Scientist: The target is a DUF1033 family protein from Macrococcus: MFQIKIMRADYEGWWLFEDWQEKVVLTKTFETRAEFMAGYQKQLIDLRQQYPNEVIGKYNIHAFYKNCELEFCEECDEDVQIYHSVIPLENGDVLQDGKLCKCIN

The starting antibody Fv, with heavy (HC) and light (LC) chains each numbered sequentially: VH: DVQLKQSGSSLVQPSQSLSVTCTVSGFSLARSYIHWVRQSPGKGLEWLGVIITRRNAAYNAAFISRLSITKDNSKSQVFFKMNSLQARDTAIYYCARLPTPRRDEDGDYYWGQGTSVTVSS VL: DIQVTQTPSSLSASLGGKVTITCKTSQDVNNYFAWYQHKPGKGPRLLIHYASTLAPGIPSRFSGSGSGRDYSFSISNLEPEDIATYYCLQYLDRYTFGGGTKLEIK

Colleague: All structures and binding changes here are computed, not measured.

Scientist: Is HC I52P with R102Y better, worse or the same for binding?

Colleague: Far worse, by prediction. HC I52 originally rests against target W15 and F17, and HC R102 against target W14 and V55. The variant has no reliable pose, so neither mutation can be singled out.

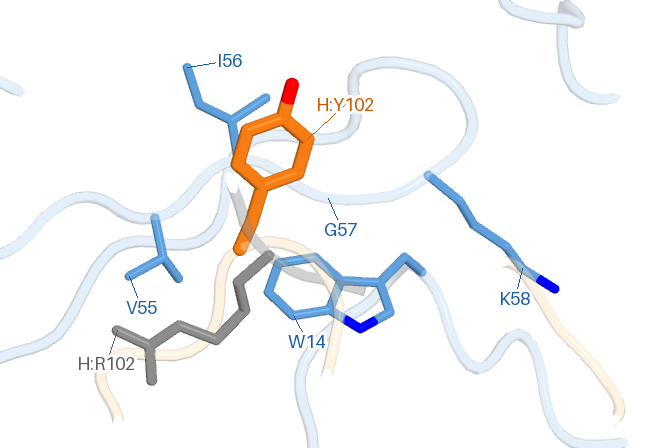
HC R102Y overlaid on the earlier pose near target W14 and V55, with the old side chain gray, the new orange and target residues blue. Each close-up shows one of several predicted models, with close polar atoms joined by dashes; the text goes by what most predictions agree on, which may be fewer bonds.

Scientist: Does LC Y95K leave binding unchanged?

Colleague: Yes, essentially, in the prediction. Neither residue keeps a steady hold on the target, so the added charge probably has little to act on.

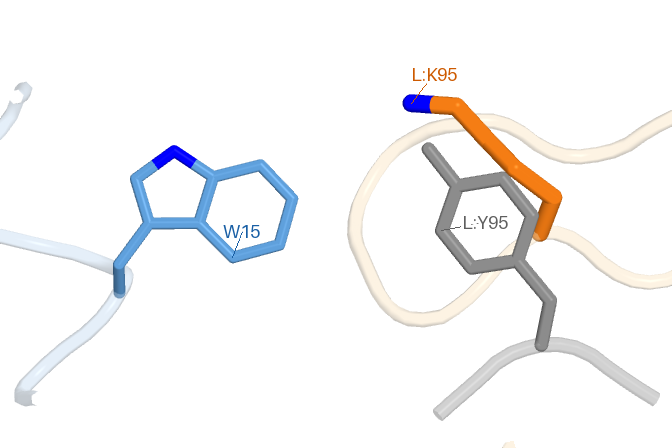
LC Y95K with target W15.

Scientist: Do HC R103P and D108N with LC Y32N improve binding?

Colleague: No, predicted binding stays about the same. HC R103 hydrogen-bonds to target N60 and the I56 backbone, whereas proline, lacking a backbone NH, just grazes V55. Those bonds seem dispensable, unless something compensates. HC 108 stays out of contact, and LC 32 only brushes the target either way.

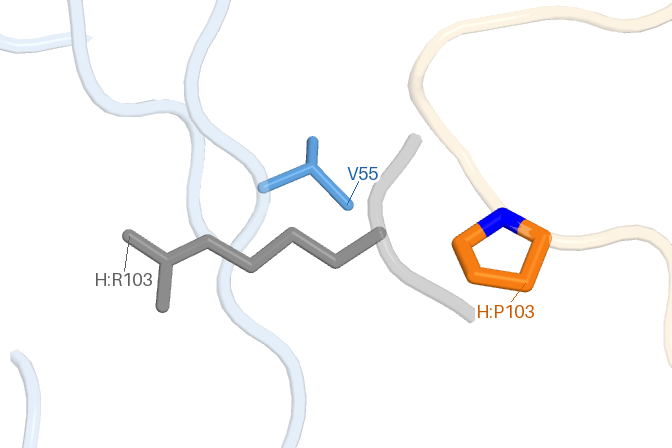
HC R103P with target V55.

Scientist: Is HC R102Q predicted to bind more strongly?

Colleague: No, it appears comparable. Glutamine trades packing against target W14 and V55 for a hydrogen bond to E12, while HC S28 and R31 gain bonds to target E78 and the D79 backbone. The exchange seems to even out.

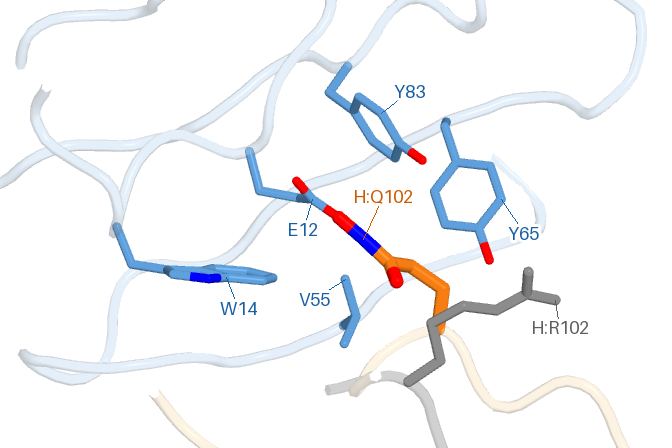
HC R102Q with target E12, W14 and V55.

Scientist: How does HC Y33T with LC Y95F compare?

Colleague: About the same, as modelled. The shorter threonine gives up HC Y33's hydrogen bond to target E12 and its packing on E12 and W15, while LC 95 remains uninvolved. The contacts don't explain why that loss is tolerated.

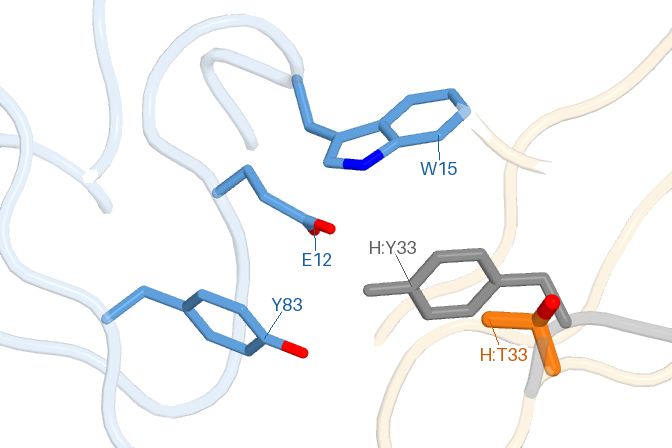
HC Y33T with target E12 and W15.

Scientist: Does HC R102V leave binding unchanged?

Colleague: No, predicted binding goes up, and this becomes the parent for the next mutations. Arginine lies against target W14 and V55; valine nestles against E12, V55 and Y65. I infer that a compact, nonpolar side chain fits this partly hydrophobic CDR-H3 site better than a long, polar one.

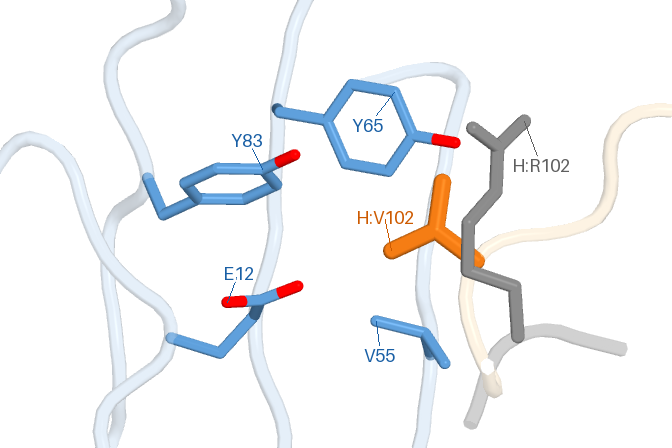
HC R102V with target E12, V55 and Y65.

Scientist: Do HC P101A and V102R with LC R94L help?

Colleague: No, the variant is predicted to bind worse. Alanine only skims target W14, where proline packs, and arginine returns to W14 and V55, giving up E12 and Y65. LC 94 shifts from grazing target W15 to grazing K58. Losing valine is a plausible cause, though not isolated here.

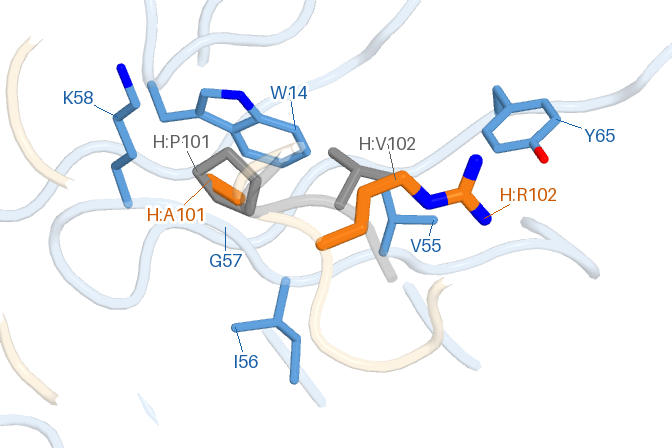
HC V102R and P101A with target W14, V55 and Y65.

Scientist: Is HC I52V with R54V predicted to bind more strongly?

Colleague: Yes, it appears stronger, and both join the parent. HC V52 keeps isoleucine's packing on target W15 and F17. HC V54 gives up arginine's salt bridge to target E75 but lies against E75 and C76, and HC N56 gains a hydrogen bond to target D19. Smaller side chains may let CDR-H2 settle more snugly.

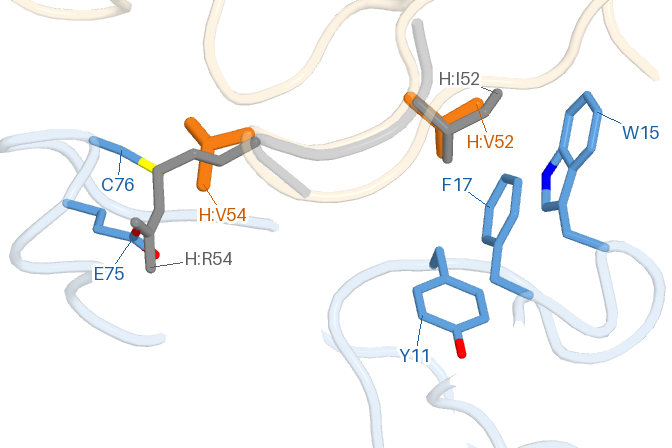
HC I52V and R54V with target W15, F17, E75 and C76.

Scientist: Is HC V52I with V102R better, worse or the same?

Colleague: Worse, by prediction. HC 52 still meets target W15 and F17, but HC N56 loses its bond to target D19. HC R102 keeps target Y65 and hydrogen-bonds to Y83, yet abandons E12, W14 and V55. That again fits a preference for valine at 102, though isoleucine may contribute.

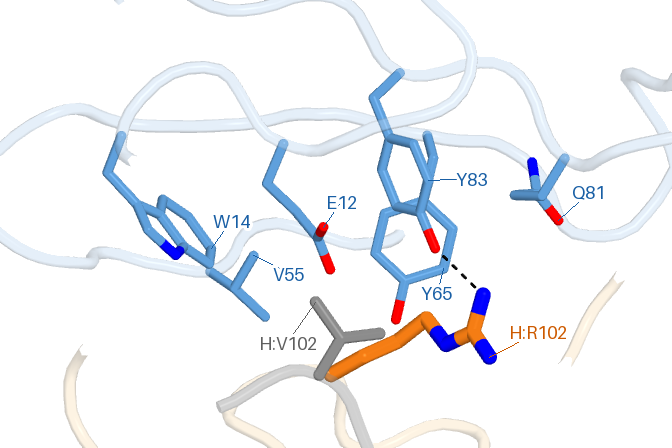
HC V102R with target E12, W14, V55, Y65 and Y83.

Scientist: Does LC Y32N alone leave binding unchanged?

Colleague: No, predicted binding goes down. In this parent the tyrosine hydrogen-bonds to the target's I56 backbone, which asparagine seems too short to reach. HC N56 also loses target D19, and HC V102 loses E12, although HC Y33 gains W15. Earlier, the tyrosine only brushed the target, perhaps explaining why replacing it was tolerated then.

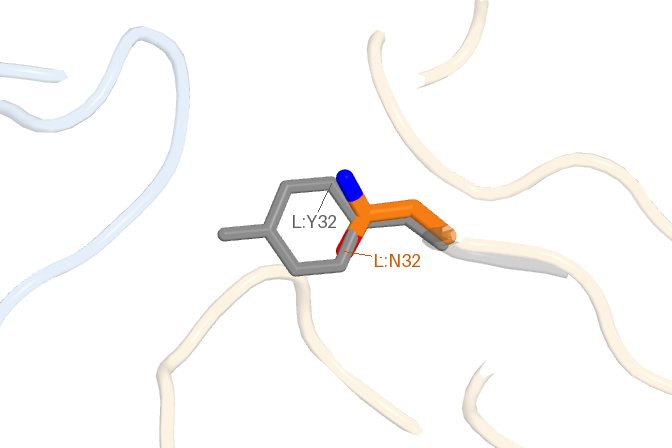
LC Y32N, with no target residue close enough to draw.

Scientist: Do HC Y33G, V52Q and T53G improve binding?

Colleague: No, predicted binding is far worse. HC G33 loses target E12, and HC G53 barely reaches D10, where threonine packs on D10 and Y11. HC Q52 still meets target W15 and F17, but puts a polar amide against aromatic rings. The glycines may also loosen the loops, and new packing by HC V54 and N56 doesn't compensate.

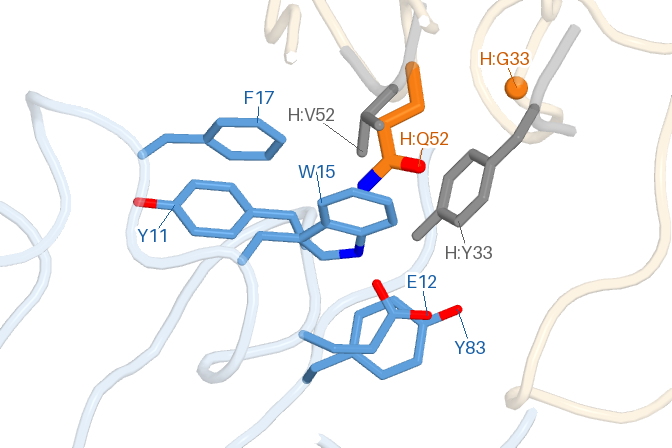
HC V52Q and Y33G with target E12, W15 and F17.

Scientist: Are HC P101K and R103P with LC R94L predicted to strengthen binding?

Colleague: Yes, binding appears stronger, and all three join the parent. HC K101 keeps target W14 and adds G57. HC 103, previously out of contact, now grazes target V55 and Y65, while LC 94 still brushes W15. HC Y33 gains packing on target W15, and LC D28 a salt bridge to target K102. Proline might stiffen CDR-H3 usefully, but the credit can't be divided.

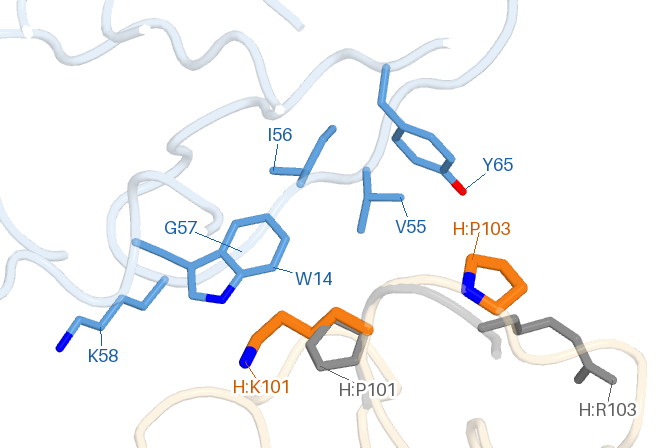
HC P101K and R103P with target W14, V55, G57 and Y65.

Scientist: How do HC S28G, R31K and A57R compare with that parent?

Colleague: About the same, as modelled. HC G28 loses the hydrogen bond to target E78, and HC K31 loses the bond to the D79 backbone and the packing on V80. HC 57 only brushes target F17 either way. A new bond from the HC A30 backbone to target E78 may offset the losses.

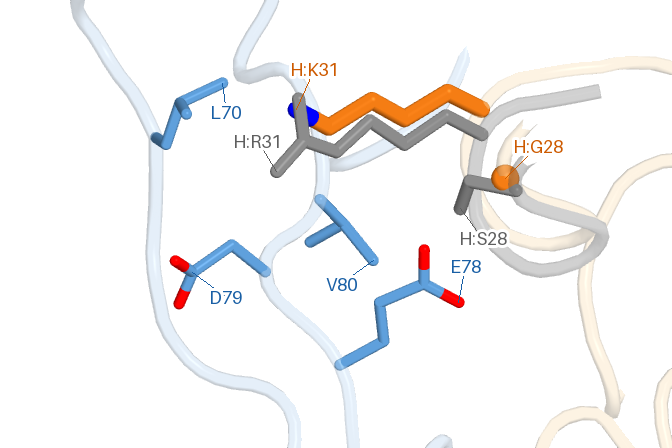
HC R31K and S28G with target E78, D79 and V80.

Scientist: Does LC L94I leave binding unchanged?

Colleague: No, predicted binding drops sharply. Leucine only grazes target W15, and isoleucine makes no steady contact, which hardly explains so large a fall. Branching next to the backbone might disturb CDR-L3, but that is a guess.

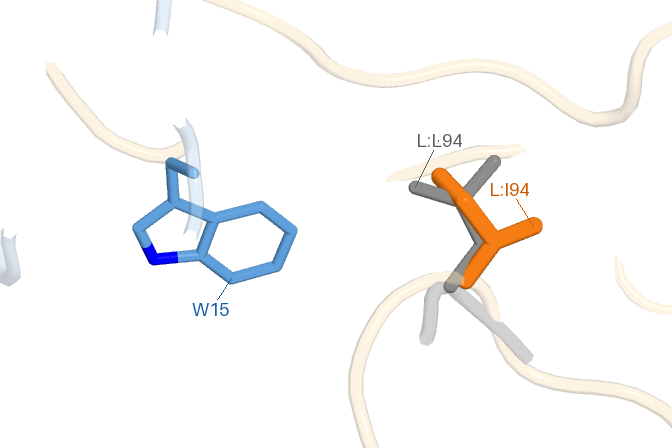
LC L94I with target W15.

Scientist: Do HC V52S and K101R with LC L94I help?

Colleague: No, predicted binding is far worse. HC S52 keeps target F17 but loses W15, and HC R101 keeps W14 but loses G57. HC Y33 and T53 also lose packing on the target's D10–E12 loop. LC I94, again out of contact, causes a large drop alone, so the others can't be judged.

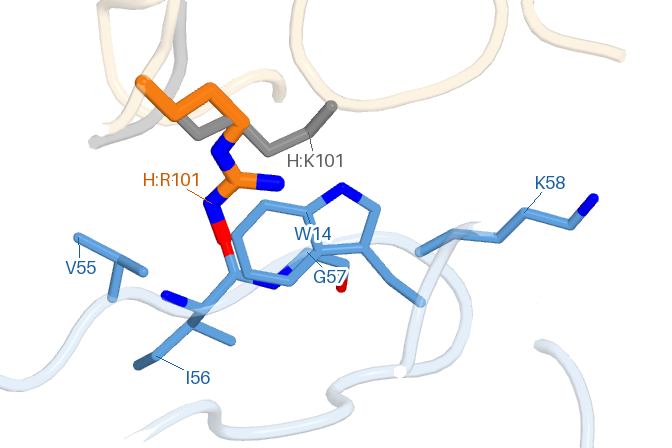
HC K101R with target W14 and G57.

Scientist: Is HC A30S predicted to bind more strongly?

Colleague: No, it appears comparable. Serine keeps alanine's packing on target E78, adding hydrogen bonds to it and the D79 backbone. But HC S28 loses its own bond to E78, and LC D28 its salt bridge, so polar contacts seem merely redistributed.

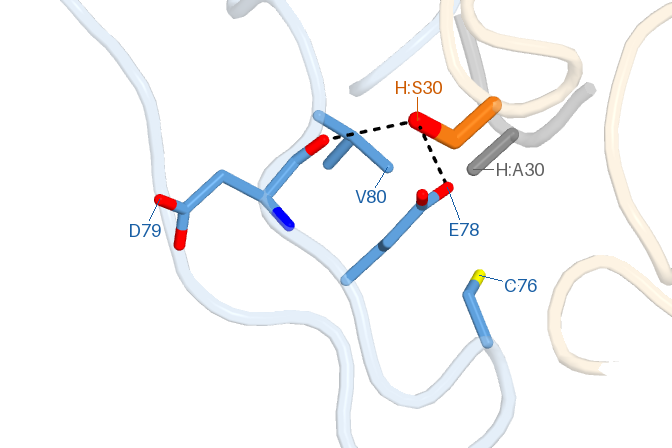
HC A30S with target E78 and D79.

Scientist: Is HC K101P better, worse or the same?

Colleague: About the same, by prediction. Proline keeps target W14, while the G57 contact and LC D28's salt bridge disappear. Lysine therefore seems unnecessary for the earlier gain, and the parent stands.

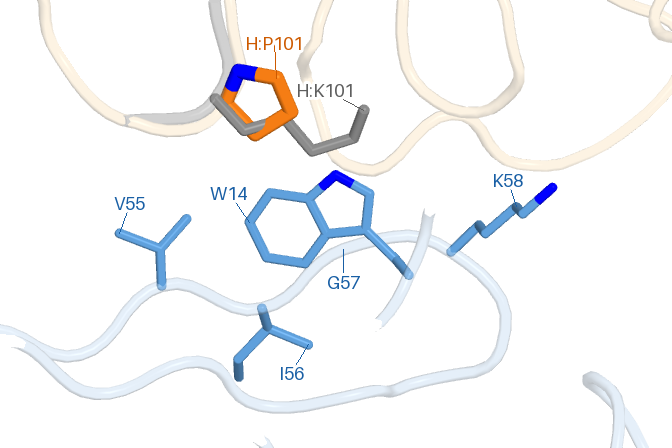
HC K101P with target W14 and G57.

Scientist: Which design is best overall?

Colleague: The one carrying HC I52V, R54V, P101K, R102V and R103P with LC R94L. It has a confidently modelled interface and is predicted to bind far better than the start.

Its sequence: VH: DVQLKQSGSSLVQPSQSLSVTCTVSGFSLARSYIHWVRQSPGKGLEWLGVIVTVRNAAYNAAFISRLSITKDNSKSQVFFKMNSLQARDTAIYYCARLPTKVPDEDGDYYWGQGTSVTVSS VL: DIQVTQTPSSLSASLGGKVTITCKTSQDVNNYFAWYQHKPGKGPRLLIHYASTLAPGIPSRFSGSGSGRDYSFSISNLEPEDIATYYCLQYLDLYTFGGGTKLEIK

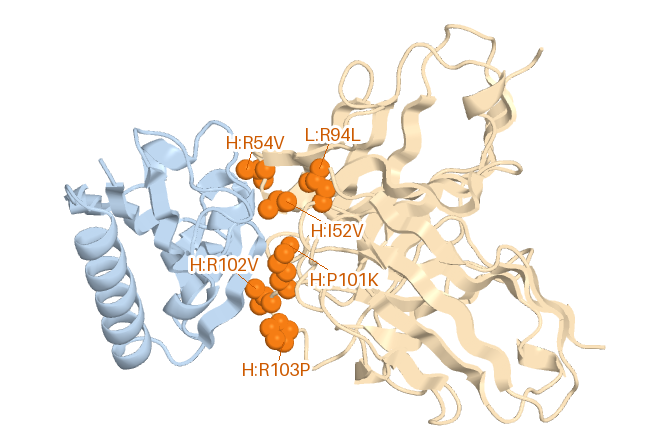
The final complex, target pale blue and binder pale orange, with side chains that differ from the start as orange spheres.

Scientist: What does this target want from a binder?

Colleague: The predictions favor compact, nonpolar side chains on its aromatic surfaces: valine at HC 102 against target W14, V55, Y65 and Y83, and HC V52 against W15 and F17, paired with HC V54 beside E75 and C76. Lysine or proline serves at HC 101, against target W14. They also favor keeping LC Y32 for the target's I56 backbone, and leucine at LC 94.

Modelled polar contacts surround this core, including HC Y33 to target E12, HC R55 to E75, HC N56 to D19 and LC D93 to K58, though extra hydrogen bonds around target E78 bring no clear gain. The predictions argue against arginine at HC 102, asparagine at LC 32 in the improved interface, isoleucine at LC 94, and stripping HC 33 and 53 to glycine while making HC 52 polar.